The binder covered a patch of nucleoside 2-deoxyribosyltransferase where several loops meet the edges of helices and strands. This surface mixes nonpolar side chains, charged groups and exposed backbone. The binder was a 123-residue nanobody, numbered sequentially rather than by an antibody scheme. All structures and outcomes described here were computed, and none was measured.

Target sequence: MMKFFVSGKVGVEGDVRAAMKALRAAGHEITFDWTTIDHLRPYDENAAASREAAVKESRGVKDADVLIVLSHDRGVGMYVELGIAIGSGVPVRVVTNVESRTMFFHHPLVKKVDSLEEILKEFEK

Starting nanobody: QVQLVESGGGLVQAGGSLRLSCTASGRTDNILITAWFRQAPGKERDRVSAIKPATGSIWYHDSVKGRFTISRDNAKNTVYLQMNSLKPEDTAVYYCAALVLSLDSSGEVRWYWGQGTQVTVSS

A model of the two together, with the target as the first chain:
């Protein structure tokens, strides 16, 4: 029984939800499902809701046993979540073999895997 | 490899207190989380509380907030669970567990478990 946070970019929420569904079916828990939050952009026009979401998402990463990064993310949010995970001692699994866009993908806590199935195997016990 | 030894369980009247201890030995520098789990008869094992050595960050299950306190003594490689205001529903086997990163192999992350200690709260 593990606690996961699943990171992904806006626009691929379906992939994130599918990953969360697979993790829950395997008996695991999701610390926070950010895909349930309505669009907050522009963030400055939605400051109160953005503040609440930022607290929940950052706490969700900090409370996780493992952070999963599903895809190459062009947005800054994924990199913030990666930084929170590393700073909090949370291991990270990156589910694509894409070019590392920061040296932090080589941090000892961070491991690239080919698929979600590899993550499920690693933690099935 | 990490070895965990729990102590401090026992029988206590409702409203009483117990303090559990979990001492880690072996390769303890790769511990990411130390946690207490509990399992009542016929139920799934549930996470009660956790502490992260990297940040000191602490987590509690809602059912124990305000009654249980997790703490760590780094010099003794020991994590404690102070359990106050105990209730009959706290009756369970309590397990210490450590989430460990393997730095000298595939980078695997897995839980290591203690043997468990029985806590019984009589009404």
């Amino acid at each position: 029984m593990m606690k996961f946070f699943v990171s992904g970019k806006v626009g691929v929420e379906g992939d994130v939800r599918a990953a969360m569904k697979a993790l829950r079916a395997a008996g695991h828990e999701i610390t926070f499902d950010w895909t349930t939050i309505d669009h907050l952009r522009p963030y400055d026009e939605n400051a109160a809701a953005s503040r609440e979401a930022a607290v929940k998402e950052s706490r969700g990463v900090k409370d996780a046993d493992v952070l999963i990064v599903l895809s190459h993310d062009r947005g800054v949010g994924m990199y913030v979540e990666l930084g929170i995970a590393i700073g909090s001692g949370v291991p990270v699994r990156v589910v694509t073999n894409v070019e590392s866009r920061t040296m932090f993908f080589h941090h000892p806590l961070v491991k690239k895997v080919d698929s979600l199935e590899e993550i499920l195997k690693e933690f099935e016990k | 490899q990490v070895q965990l030894v729990e102590s401090g369980g026992g029988l206590v009247q409702a409203g009483g207190s117990l303090r559990l201890s979990c001492t880690a030995s072996g390769r303890t520098d790769n511990i990411l989380i130390t946690a207490w789990f509990r399992q009542a008869p016929g139920k799934e094992r549930d996470r009660v509380s956790a502490i992260k050595p990297a940040t000191g960050s602490i987590w509690y299950h809602d059912s124990v907030k305000g009654r249980f306190t997790i703490s760590r003594d780094n010099a003794k490689n020991t994590v404690y669970l102070q359990m106050n205001s105990l209730k009959p529903e706290d009756t369970a086997v309590y397990y210490c567990a450590a989430l460990v990163l393997s730095l000298d192999s595939s980078g695997e992350v897995r839980w290591y478990w203690g043997q468990g200690t029985q806590v019984t709260v009589s009404s």

At the outset, the binder's Leu32, in CDR1, lay against target Pro91 and Leu109, while framework Arg47 formed a salt bridge with target Asp65. From CDR2, Lys52 hydrogen-bonded to the target backbone at Lys62 and Ala64. CDR3 made backbone hydrogen bonds to target Arg93, Lys111 and Glu122. Each trial placed substitutions in the best nanobody so far, called the baseline.

The first trial combined p.Leu32Tyr, p.Ala54Thr and p.Val109His, and predicted affinity decreased. The binder's Leu32 and Val109 had both rested on target Pro91, while Ala54 grazed target Ser88. The variant could not be placed reliably. Larger, more polar rings may have fitted poorly around the proline, but no single substitution could be blamed.

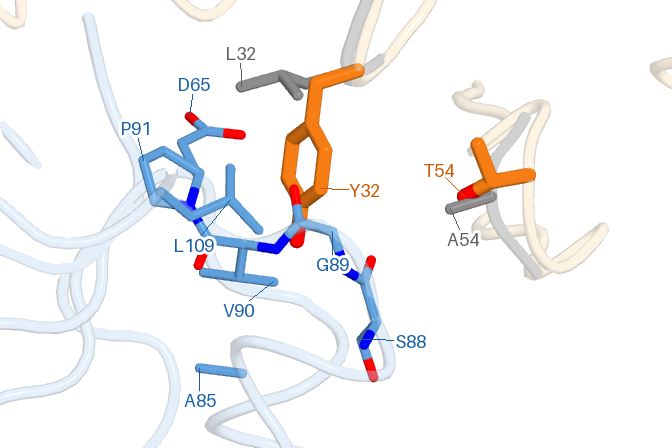
Substitutions p.Leu32Tyr and p.Ala54Thr are overlaid on the baseline pose near target Ser88, Pro91 and Leu109, with old side chains gray, new ones orange and target residues blue. In every panel, a dashed line is a polar contact in that particular model; the text goes by what most predictions agree on, which may be fewer bonds.

With p.Ser57Asp, p.Leu99Lys and p.Trp111His introduced, predicted affinity fell. Ser57, in CDR2, had no stable partner, but the CDR3 residues Leu99 and Trp111 had both packed against target Met2. No dependable pose emerged. Methionine offers a hydrophobic surface, which a charged lysine and a smaller, polar histidine probably covered less well.

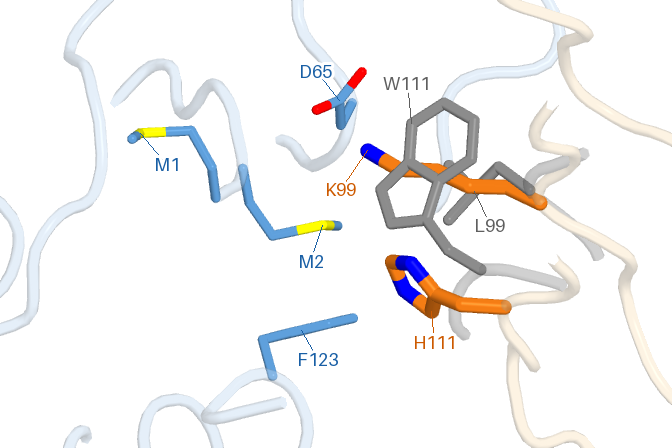
Substitutions p.Leu99Lys and p.Trp111His are overlaid on the baseline pose near target Met2 and Asp65.

With p.Ala54Leu and p.Gly107Arg, the binder was predicted to grip the target far better. Glycine 107, in CDR3, had offered only a backbone hydrogen bond to target Arg93. Arginine kept it, packed against target Pro108 and Lys111, and hydrogen-bonded to the Pro108 backbone. Its long stem and polar tip plausibly suited this partly nonpolar site. Leu54 reached lightly across the target from Ile86 to Gly89 and may also have contributed. This variant became the baseline.

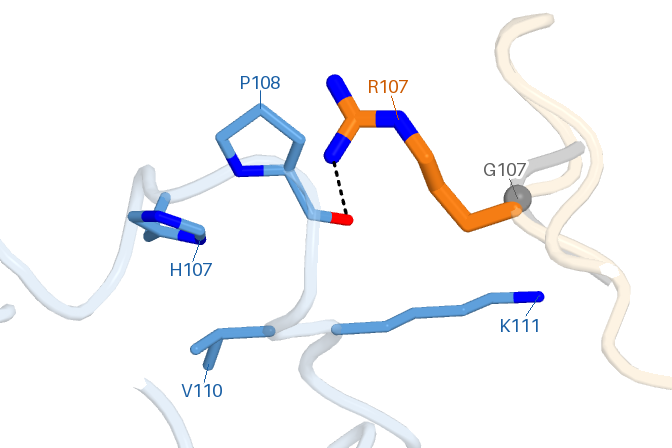
Substitution p.Gly107Arg is shown beside target Pro108 and Lys111.

Introduced into that baseline, p.Ile33Val, p.Lys52Met, p.Leu99Ile and p.Ser106Arg produced a large loss in predicted binding. The binder's Ile33 and Leu99 had contacted target Asp65, Ser106 had bonded through its backbone to target Lys111, and Lys52 had bonded to the backbone of target Lys62. The variant's position was uncertain. One possible cause was that methionine lacks the amino group with which lysine donates hydrogen bonds.

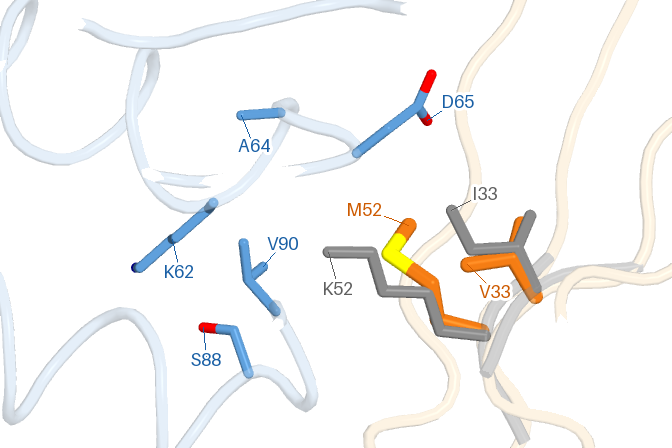
Substitutions p.Lys52Met and p.Ile33Val are overlaid on the baseline pose near target Lys62, Ala64 and Asp65.

The modelled complex bearing p.Ser106Asp, p.Arg107Gly and p.Glu108Arg was likely much looser. The backbone bonds from binder positions 106 and 107 survived, and position 108 still only brushed target Arg93 and Glu122. What disappeared was the arginine's packing and its bond to target Pro108, suggesting that the backbone bonds could not make up for this side chain.

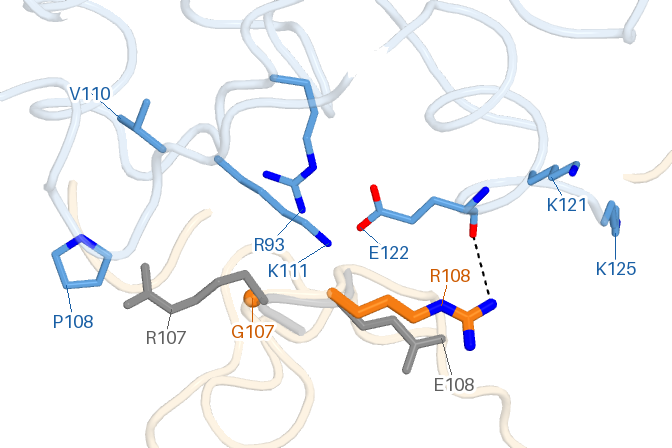
Substitutions p.Arg107Gly and p.Glu108Arg are shown near target Arg93, Pro108, Lys111 and Glu122.

Benchmarked against the baseline, the variant with p.Trp59Tyr, p.Arg110Gln and p.Trp111His ranked far lower for predicted binding. The binder's Trp59 had lain against target Lys3 and its Trp111 against target Met2, whereas Arg110 had no lasting contact. No trustworthy pose was obtained. Shrinking both broad tryptophan rings may have left the target's N-terminal region poorly covered.

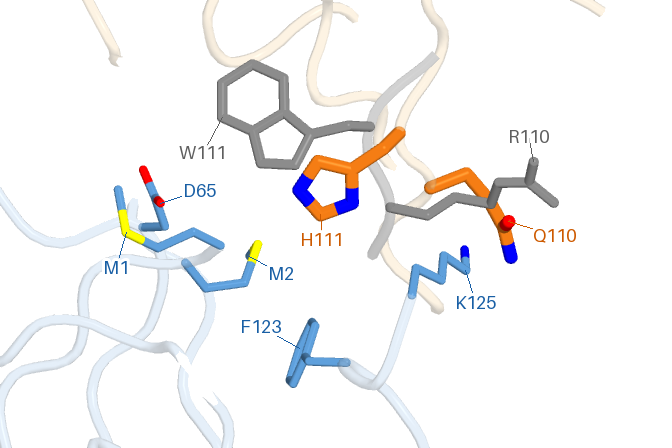
Substitutions p.Trp111His and p.Arg110Gln are overlaid on the baseline pose near target Met2 and Phe123.

The next trial paired p.Arg107Leu with p.Arg110Tyr, and predicted affinity decreased sharply. Leucine still packed on target Pro108, but lost the hydrogen bond to it and the contact with target Lys111. Binder position 110 stayed unengaged. Elsewhere, Lys52 gained a bond to target Ala64 and Leu99 left target Asp65. Hydrophobic bulk at position 107 apparently could not replace arginine's reach and polarity.

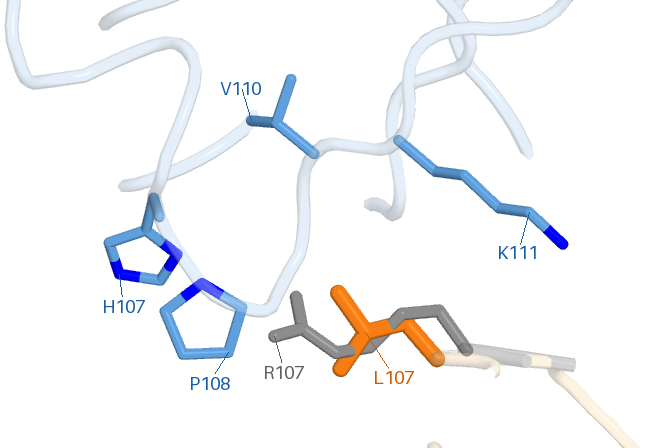
Substitution p.Arg107Leu is shown beside target Pro108 and Lys111.

With p.Pro53Val, p.Leu101Ile and p.Glu108Arg introduced, predicted affinity rose. In CDR3, Leu101 had only skimmed target Pro108 and Leu109, whereas isoleucine packed against Leu109, perhaps because its branching fitted better. Binder position 53 remained out of contact, and position 108 remained peripheral despite its reversed charge. Lys52 also gained a bond to the backbone of target Ala64. All three substitutions entered the baseline, their separate effects unknown.

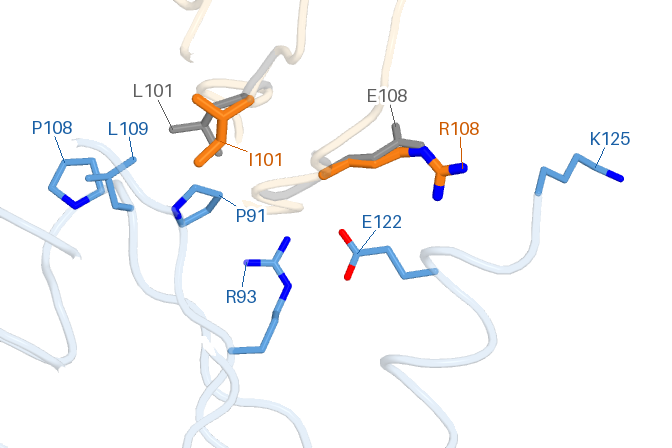
Substitutions p.Leu101Ile and p.Glu108Arg are shown near target Arg93, Pro108, Leu109 and Glu122.

With p.Ile33Thr, p.Ile101Phe, p.Ser105Pro and p.Arg107Gly, the binder was expected to grip the target worse. Phe101 covered both target Pro108 and Leu109, and the binder's Trp59 and Trp111 regained packing, while Thr33 and Pro105 made no steady contact. However, Gly107 kept only its backbone bond, and Lys52 lost its bond to target Lys62. These losses seemed to outweigh the added packing.

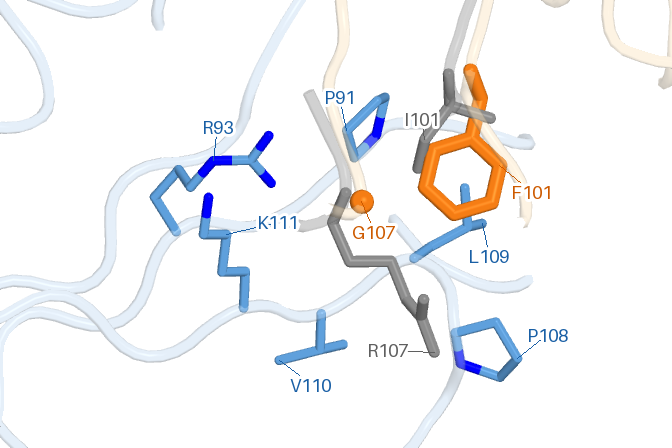
Substitutions p.Arg107Gly and p.Ile101Phe are shown near target Pro108, Leu109 and Lys111.

Together, p.Lys52Ala and p.Leu54His produced a large loss in computed binding. These CDR2 residues had held two target segments, Lys52 bonding to the backbone at Lys62 and Ala64, and Leu54 lying on Gly89. The variant had no well-defined placement. Alanine cannot make lysine's side-chain bonds, and histidine may have suited the flat glycine surface less well than leucine.

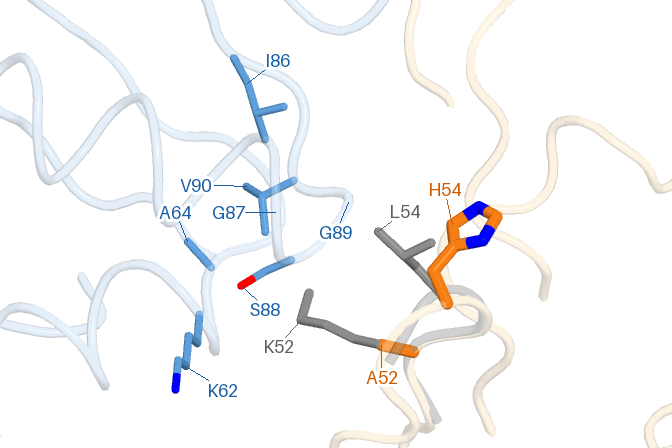
Substitutions p.Leu54His and p.Lys52Ala are shown near target Lys62, Ala64 and Gly89.

The modelled complex bearing p.Ile33Thr, p.Ser57Gly, p.Ile58Thr and p.Leu103Ser was likely tighter. Thr33 gave up a faint contact with target Asp65, Thr58 just reached target Arg59, and Gly57 and Ser103 stayed out of contact. These small changes did not explain the gain. The binder's Trp59, however, now packed on target Lys3 and Asp63, so its altered neighbors may have helped it settle. All four substitutions were carried forward.

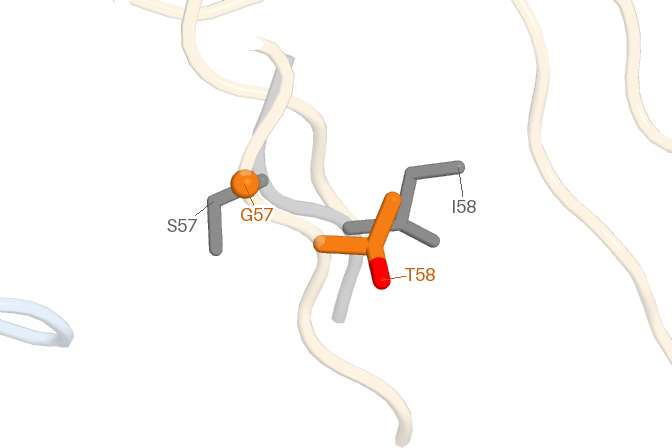
Substitutions p.Ile58Thr and p.Ser57Gly are shown, with no target residue near enough to be drawn.

Against this baseline, the variant with p.Leu54Arg, p.Thr58Gln, p.Leu99Pro and p.Ile101Thr ranked far lower for predicted binding. The binder's Leu54, Leu99 and Ile101 had packed on target Gly89, Asp65 and Leu109, respectively, while Thr58 was marginal. The variant could not be positioned with confidence. It had exchanged three aliphatic packing residues at once, and proline may also have distorted the base of CDR3.

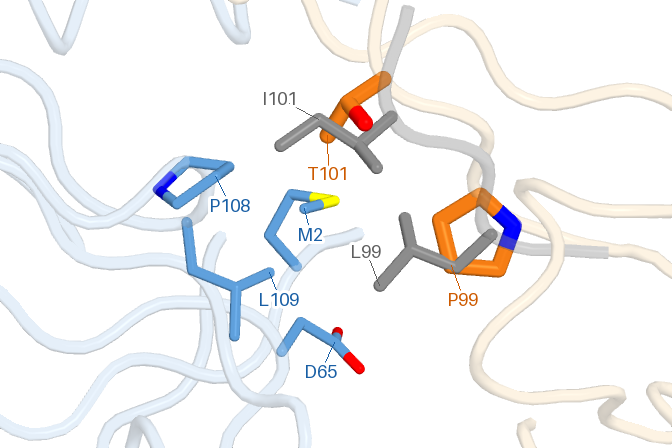
Substitutions p.Leu99Pro and p.Ile101Thr are overlaid on the baseline pose near target Asp65 and Leu109.

Another trial combined p.Leu54Gly, p.Thr55Val, p.Trp59Arg and p.Val109Ile, and predicted affinity decreased greatly. Some contacts were new: the binder's Arg59 formed a salt bridge with target Asp63 and bonded to the Lys62 backbone, and Ile109 added packing on target Val66 and Arg93. But Gly54 lost target Gly89, Val55 traded target Ser88 for a light touch on Gly87, and position 59 left target Lys3. The new contacts apparently did not compensate for the lost CDR2 packing.

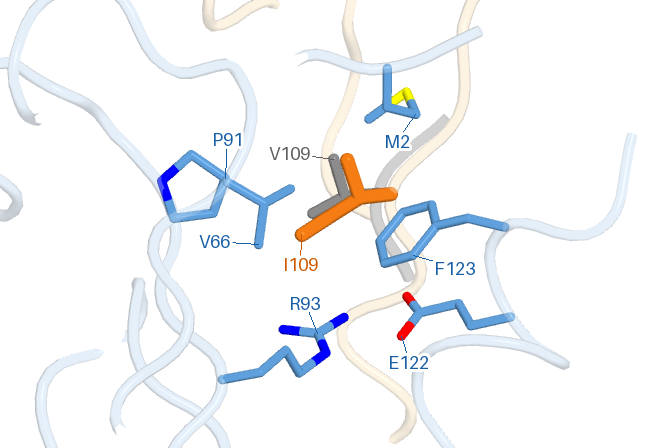
Substitution p.Val109Ile is shown among target Val66, Pro91, Arg93 and Phe123.

With p.Thr55Lys, p.Arg107Asn, p.Arg108Thr and p.Val109Ile introduced, predicted affinity fell. Asn107 added hydrogen bonds to target Arg93 and the Pro108 backbone, but packed on Lys111 instead of Pro108. Lys55 lost target Ser88, and Thr108 remained peripheral. Ile109 gained packing on target Arg93 but lost the backbone bond to Glu122. Any of these losses could have offset the added bonds.

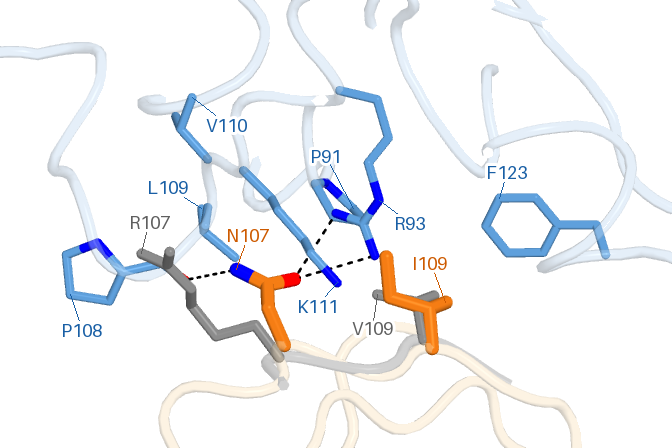
Substitutions p.Arg107Asn and p.Val109Ile are shown near target Pro91, Arg93, Pro108 and Phe123.

With p.Leu32Val and p.Arg108Lys, the binder was predicted to grip the target about the same. The shorter Val32 kept target Pro91 but no longer reached target Leu109, while the binder's Ile101 gained contact with Pro91, possibly compensating. Lys108 preserved the positive charge and the light contacts of arginine. The baseline was retained.

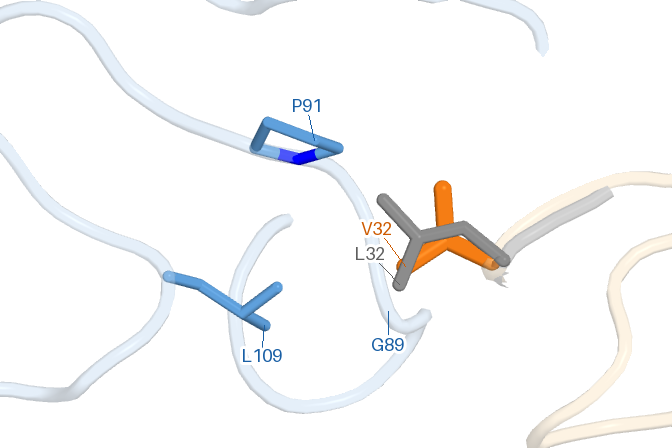
Substitution p.Leu32Val is shown beside target Pro91 and Leu109.

The best design was therefore the one from the eleventh trial, predicted to bind far better than the starting nanobody. It carried p.Ile33Thr, p.Pro53Val, p.Ala54Leu, p.Ser57Gly, p.Ile58Thr, p.Leu101Ile, p.Leu103Ser, p.Gly107Arg and p.Glu108Arg, and its interface was modelled with confidence.

Final nanobody: QVQLVESGGGLVQAGGSLRLSCTASGRTDNILTTAWFRQAPGKERDRVSAIKVLTGGTWYHDSVKGRFTISRDNAKNTVYLQMNSLKPEDTAVYYCAALVISSDSSRRVRWYWGQGTQVTVSS

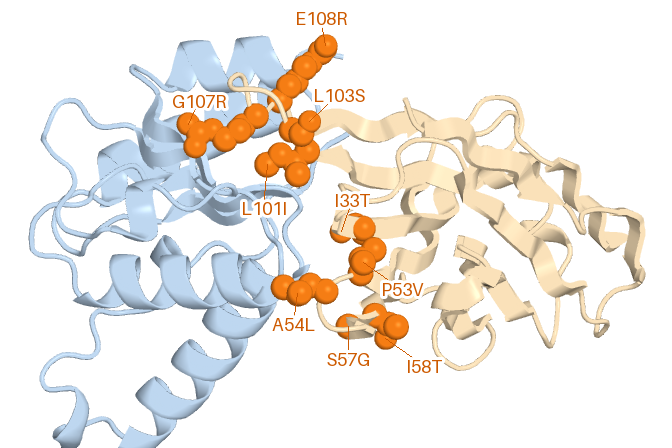
The whole final complex is shown with the target pale blue, the binder pale orange and the substituted side chains as orange spheres.

Because substitutions came in groups, preferences at single positions remained inferences. The predictions favored aliphatic side chains at binder positions 32, 101 and 109, covering target Pro91, Leu109 and Phe123, with leucine at 54 on target Gly89 and at 99 beside target Asp65. They favored arginine at binder position 107, against target Pro108, since every variant replacing it fared worse. They also supported keeping Lys52 as a donor to the target backbone, Thr55 on target Ser88, Trp59 on target Lys3 and Asp63, and Trp111 on target Met2. The CDR3 backbone bonds and the salt bridge from Arg47 to target Asp65 completed the interface, although Arg47 was never varied.

The predictions disfavored variants that stripped away these side chains or put polar or charged groups in place of nonpolar packing, even when new hydrogen bonds or a salt bridge appeared. Peripheral binder positions such as 33, 57, 103 and 108 seemed to leave more room for change.